The target is the sugar 3,4-ketoisomerase QdtA cupin domain-containing protein from a Nitrosopumilaceae archaeon.

Target sequence: MKPPRVEDLPRRIDLERHVTRSTGDRAPNGHLTVVWRDWDEILDHPPRMVYLTSVDKGGRKGPHLHLRRNSYFLCTGGAVVFVIRTGGGYQEIKLSESDAAMVYVPRNFASAHVNISDGPSQVLALADLAWRPDDNEMENVEFDGYDWGKWAAGAG

Starting nanobody, numbered sequentially along the chain: QVQLVETGGGLVQAGGSLRLSCAASGNISSIYIMGWFRQAPGKQRELVAAIILDDNIYYADSVKGRFTISRDNTKGSVYLQMNSLKPEDTAVYYCAAFFRLGYFRFRGYWGRGTQVTVSS

Computed backbone of the complex, before any changes:
Amino acid sequence: MKPPRVEDLPRRIDLERHVTRSTGDRAPNGHLTVVWRDWDEILDHPPRMVYLTSVDKGGRKGPHLHLRRNSYFLCTGGAVVFVIRTGGGYQEIKLSESDAAMVYVPRNFASAHVNISDGPSQVLALADLAWRPDDNEMENVEFDGYDWGKWAAGAG
Amino acid sequence: QVQLVETGGGLVQAGGSLRLSCAASGNISSIYIMGWFRQAPGKQRELVAAIILDDNIYYADSVKGRFTISRDNTKGSVYLQMNSLKPEDTAVYYCAAFFRLGYFRFRGYWGRGTQVTVSS
Repeated sequence: MKPPRVEDLPRRIDLERHVTRSTGDRAPNGHLTVVWRDWDEILDHPPRMVYLTSVDKGGRKGPHLHLRRNSYFLCTGGAVVFVIRTGGGYQEIKLSESDAAMVYVPRNFASAHVNISDGPSQVLALADLAWRPDDNEMENVEFDGYDWGKWAAGAG
Repeated sequence: QVQLVETGGGLVQAGGSLRLSCAASGNISSIYIMGWFRQAPGKQRELVAAIILDDNIYYADSVKGRFTISRDNTKGSVYLQMNSLKPEDTAVYYCAAFFRLGYFRFRGYWGRGTQVTVSS
């Protein structure tokens, strides 16, 4: 197995965000957050799958290990914590719907995310490999000894 | 621009320990990742350990539990404590610093390397 490049390390990626304005009076009316565009050089090729996934209050997705897929996650509703298994233990990266940021989870790094908000959570994902039935590309794994219960006390 | 100087390499018997140090100078406040790489003769250079901004840490599987990376952000120094050394750890060890280019790419600056030799 090849060792990862520095570009292949899991991490938070802060995103470009701009104030938007009304065409008439130029008053601020929202924001534009850039998730991806073709010149950001975020992959060696464009995303091949984009999806939304939700987690009910108190719930968790994963842990999953992707053998070939790289994934980029943005919180679009509520708040979550991503828990990523690395050689140094577990990295914990919080995102909320108000953050202009993604979490990058490269292939071969098992990860989960936990809803830490007081209602449902939603995550937008970009992936460079589409899911297919019978692909055997993803494995369910366990984070032995990890205390999932610490997130049950509420938003951290 | 940064300049990186490694120290602490040498010859050690299997089972022993070494502590590598990397002093950084120049534009150290903008460094996003600092890490240690190694290259054994006839092999490709490989990432050993890295510290990412916000203190996220990576270790290669081959060194997990034996090596510890740490840093002093005020001095721009990074350290690699290497315990339980094996002959397979013999390599030139390089310190590297990486600056962001956009969302996903980096520009790297490299030290000259320090030799670590682990005798059986």

Nothing here was measured in a lab: every structure and every outcome is a computed prediction.

The first step is F104→H in the binder's CDR3, and the predicted interaction with the target benefits. Phenylalanine lies against target I13, I42 and Y72, with a backbone hydrogen bond to R11. Histidine gives up I13 but hydrogen-bonds to R11, Y72 and the backbone of I42, while resting against I42, Y72 and the target's own Y104. The site appears to suit a compact ring with polar atoms. This variant becomes the incumbent, the best design so far and the base for the next mutation.

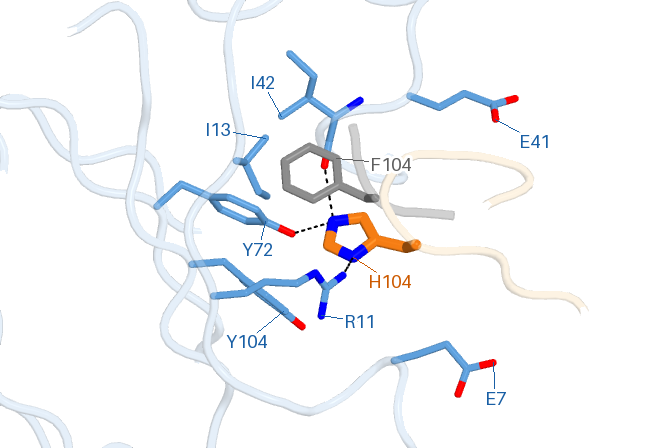
F104→H near target R11, I42, Y72 and Y104, with the old side chain gray, the new one orange and target residues blue. Here and below, any dashes link polar atoms that lie close in one sampled model; the text follows the consensus of the predictions, so the two can differ.

Calculations indicate that H104→A strongly disfavors complex formation. The variant cannot be placed reliably on the target. A methyl group offers neither the ring's surface nor its hydrogen bonding, which probably leaves the site beside target I42 and Y72 unfilled. Histidine stays.

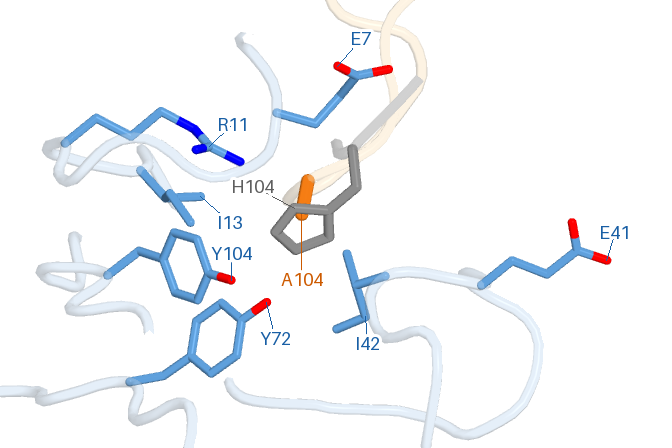
H104→A beside target R11, I42, Y72 and Y104.

The predicted outcome of I33→R, in CDR1, is a large loss of binding. Isoleucine makes a nonpolar contact with target V6, whereas arginine yields no trustworthy complex. A long, charged side chain is plausibly a poor partner for valine, and the mutation is dropped.

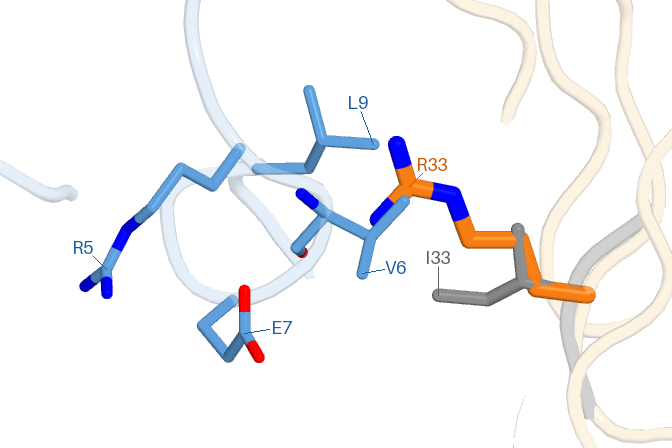
I33→R laid onto the earlier design's pose, near target V6, E7 and L9.

When Y58→K is introduced into the incumbent's CDR2, predicted binding is greatly weakened. Tyrosine covers a mostly hydrophobic patch made of target P4, L9, T86 and F109. With lysine, no dependable binding arrangement emerges, likely because a thin, charged chain cannot replace a broad aromatic face. Tyrosine is retained.

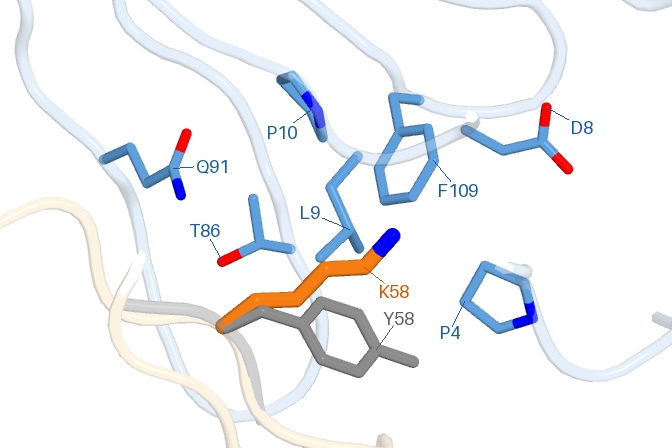
Y58→K laid onto the earlier design's pose, among target P4, L9, T86 and F109.

With F106→Y in CDR3, the modelled interaction suffers badly. Phenylalanine sits against target E7 and R11, and adding just a hydroxyl leaves the binder's position uncertain. There may be no room or partner for that group, but the contacts do not explain so large an effect. The incumbent stands.

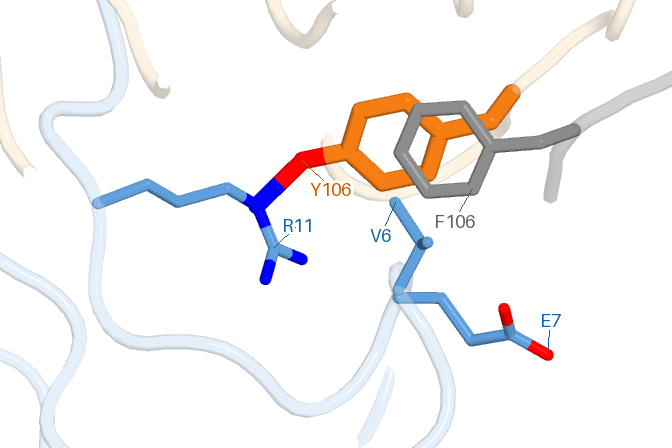
F106→Y near target V6, E7 and R11.

H104→Y is calculated to disfavor the complex heavily, and no reliable structure of the pair results. Since phenylalanine is accommodated here and histidine does better, a ring with hydrogen-bonding ability is evidently not enough. Tyrosine may simply be too long for the space by target I42 and Y72. H104 remains.

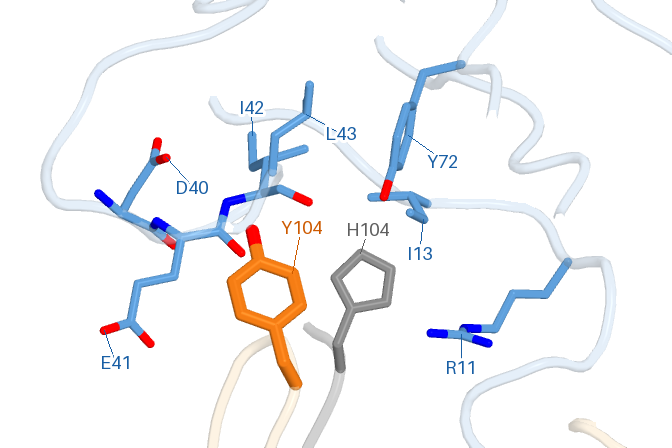
H104→Y laid onto the earlier design's pose, near target R11, I42 and Y72.

The outcome of Y32→E, in CDR1, is no real change in predicted binding. Tyrosine leans on target R11, while glutamate only grazes R12 and forms no salt bridge with either arginine. Elsewhere, binder H104 loses its hydrogen bonds to R11 and I42, while binder I57 gains one to T86 and binder Y103 reaches L15. These and other shifts may cancel out. The mutation is not adopted.

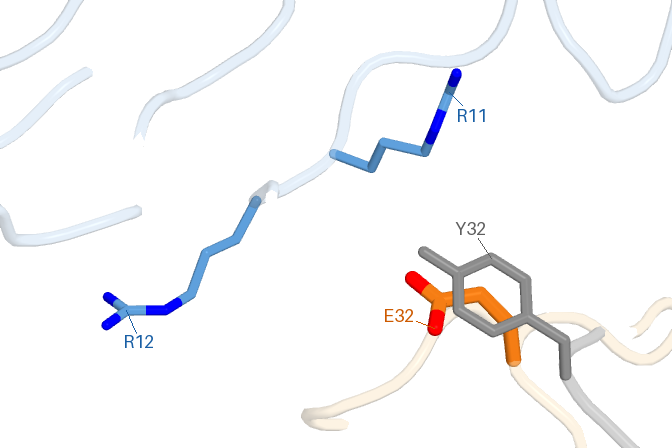
Y32→E beside target R11 and R12.

Introducing Y103→R into CDR3 sharply weakens predicted binding. Tyrosine contacts target I13, D40 and I42 and makes a backbone hydrogen bond to R11. Arginine preserves that bond and the isoleucine contacts, and even forms a salt bridge with D40. However, the hydrogen bonds from binder H104 to Y72 and binder I57 to Q91 disappear, as does binder I52's contact with R11. An attractive charge pair apparently cannot make up for losing the ring and disturbing the wider interface. Y103 is kept.

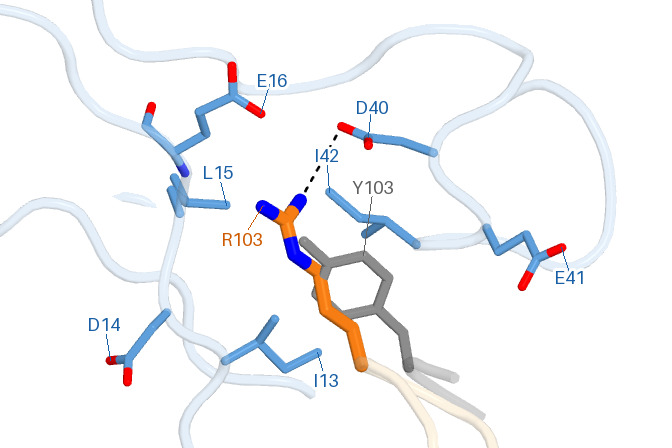
Y103→R near target I13, D40 and I42.

The predicted interaction between the target and the Y59→L variant benefits. At this CDR2 position, tyrosine only brushes the target loop of T86, G87 and G88. Leucine settles against both glycines, and its backbone hydrogen-bonds to that of T86. Binder I57 also gains a backbone hydrogen bond to T86, though it loses the one to Q91, and binder I52 loses touch with R11. The smaller side chain probably lets the two main chains approach each other. The incumbent now carries F104→H/Y59→L.

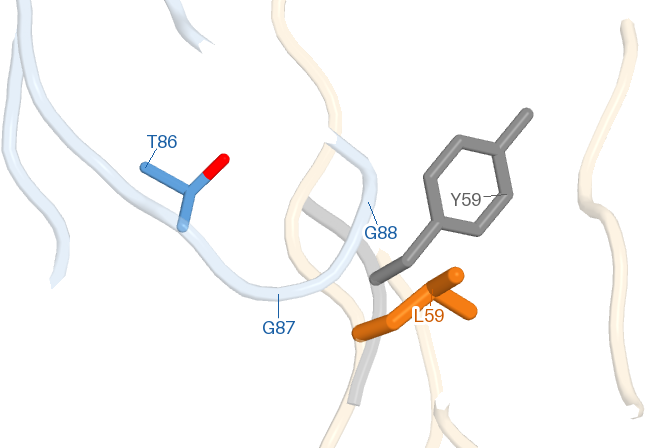
Y59→L against target T86, G87 and G88.

Calculations show Y58→S strongly disfavoring complex formation. Where tyrosine spans target P4, L9 and F109, serine scarcely reaches L9, and neighboring binder L59 loses its backbone bond to T86. Together with the lysine result, this suggests that the ring both covers the hydrophobic patch and steadies CDR2. Serine is discarded.

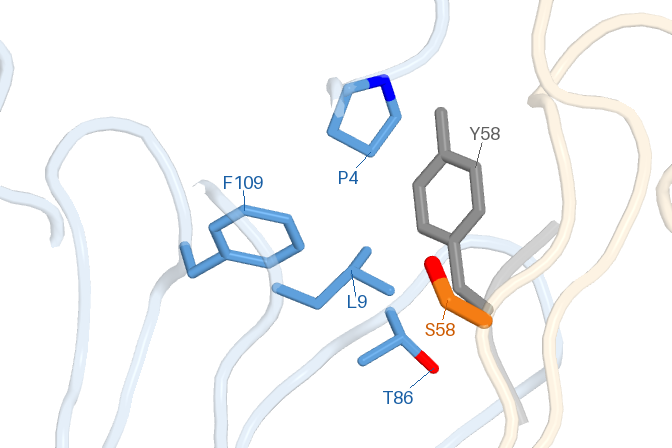
Y58→S near target P4, L9, T86 and F109.

R100→K, in CDR3, brings essentially no change in computed binding. Arginine only skims target D14, and lysine has no consistent contact at all, although binder I57 regains its bond to Q91. Exchanging one positive residue for another at the rim would be expected to matter little. Arginine stays.

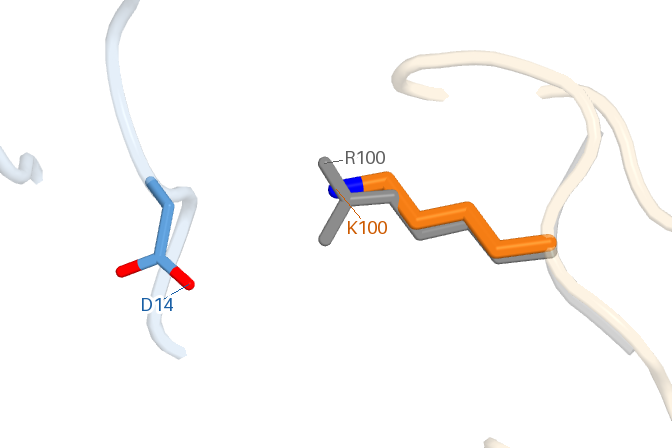
R100→K near target D14.

When Y103→R is introduced again, now alongside L59, predicted binding is weakened, though less severely than before. Arginine touches only target I42, without tyrosine's contacts to I13 and D40 or the backbone bond to R11. The salt bridge seen earlier is absent, so it does not look like a dependable feature. The incumbent is unchanged.

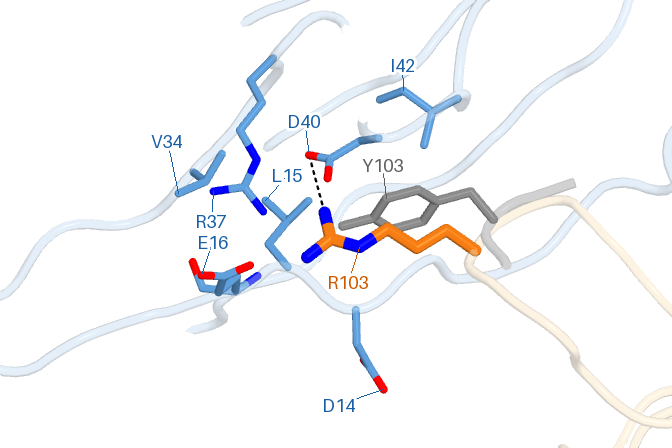
Y103→R near target D14, D40 and I42.

The modelled interaction suffers with H104→V. Valine still meets target I42, but the contacts with Y72 and Y104 go, along with all of histidine's hydrogen bonds. The decline is milder than with alanine or tyrosine, although those were tested before L59 was present. Valine may partly fill the site without crowding it. Histidine is retained.

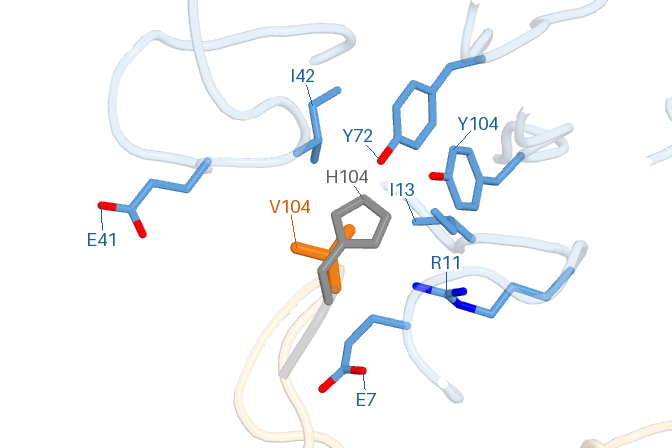
H104→V beside target R11, I42, Y72 and Y104.

Y103→K is calculated to disfavor complex formation. Lysine keeps the contact with target I42 and finds a hydrogen bond to the backbone of D14, but lets go of R11, I13 and D40. Binder I57 recovers its bond to Q91, which is not enough. Despite the acidic residues nearby, this site seems to prefer a ring to either positive side chain, and tyrosine stays.

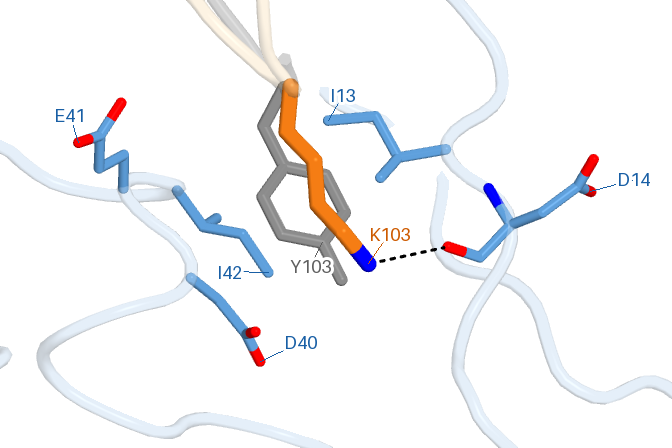
Y103→K near target I13, D14, D40 and I42.

The predicted outcome of F98→P, in CDR3, is a major loss of binding. Phenylalanine rests on target V6, and the proline variant gives no credible arrangement of the two proteins. Proline removes the aromatic ring and also constrains the backbone at the base of the loop, so either could be responsible. The mutation is set aside.

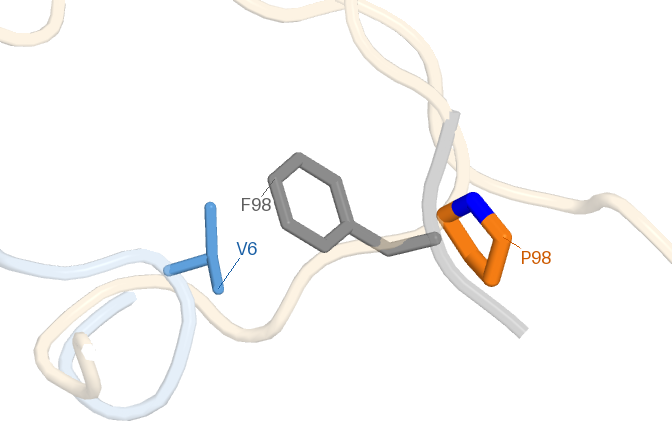
F98→P laid onto the earlier design's pose, next to target V6.

When F106→Y is repeated in the incumbent carrying L59, predicted binding is again greatly weakened. Phenylalanine's contacts with target E7 and R11 give way to a complex too uncertain to interpret. The cause remains unclear, but the hydroxyl is poorly tolerated in both backgrounds. F106 remains.

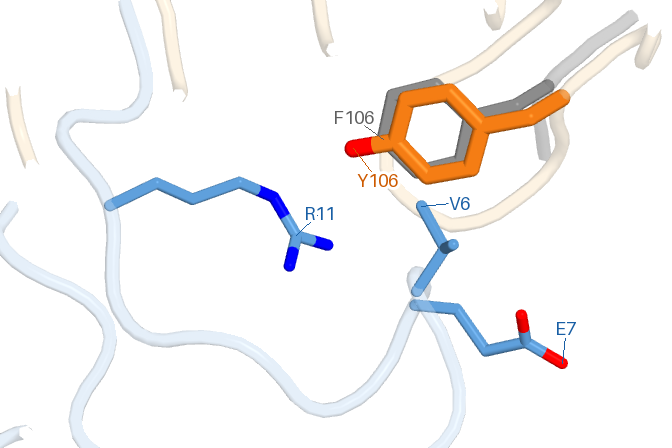
F106→Y beside target V6, E7 and R11.

With I52→Y in CDR2, the predicted interaction benefits. Isoleucine touches only target L9. Tyrosine extends across L9, P10, R11 and Q91, hydrogen-bonding to Q91 and the backbone of P10. Binder I57 regains its bond to Q91, and binder R100 bonds to the backbone of R12, although it also comes close to the like-charged R11. The larger ring appears to fill unused space while placing its hydroxyl among polar partners. This variant becomes the incumbent.

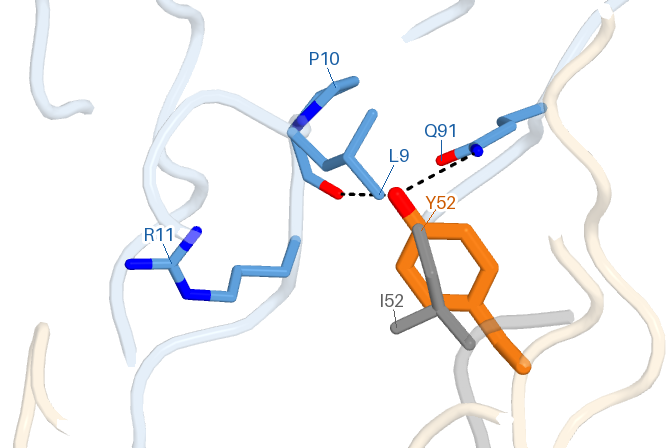
I52→Y among target L9, P10, R11 and Q91.

The best design overall carries I52→Y/Y59→L/F104→H. It is predicted to bind far better than the starting nanobody, and its interface is modelled with confidence.

Final sequence: QVQLVETGGGLVQAGGSLRLSCAASGNISSIYIMGWFRQAPGKQRELVAAIYLDDNIYLADSVKGRFTISRDNTKGSVYLQMNSLKPEDTAVYYCAAFFRLGYHRFRGYWGRGTQVTVSS

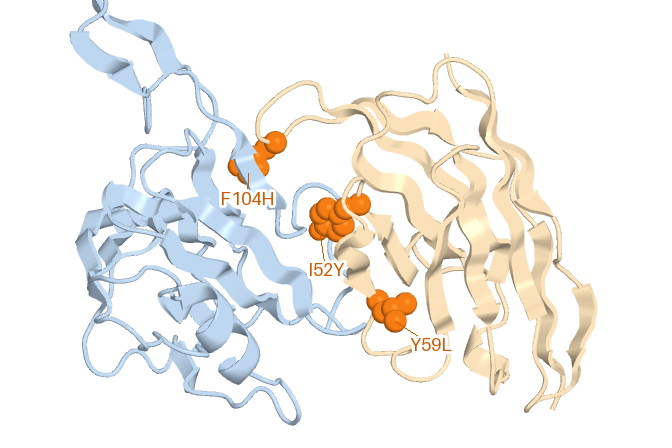
The whole final complex, with the target pale blue, the binder pale orange and the side chains that differ from the start as orange spheres.

The predictions favor an interface carried by CDR2 and CDR3. In CDR2, they call for a broad ring at binder position 58 over target P4, L9 and F109, and tyrosine at 52 to reach P10 and Q91. Leucine at 59 suits close backbone pairing with the target's T86–G88 loop. In CDR3, they favor tyrosine at 103 against target I13, D40 and I42, and histidine at 104, compact and polar enough to engage R11, I42 and Y72. Phenylalanines at 98 and 106 cover the target surface around V6, E7 and R11. Binder positions 32 and 100 tolerate the substitutions tried, without gaining from them.

The predictions argue against positive side chains at binder positions 33, 58 and 103, even where a salt bridge is possible. They also disfavor small residues at 58 and 104, proline at 98, and tyrosine at 104 or 106. On this evidence, the target prefers side chains sized to each patch, with polar groups placed where hydrogen-bonding partners are within reach.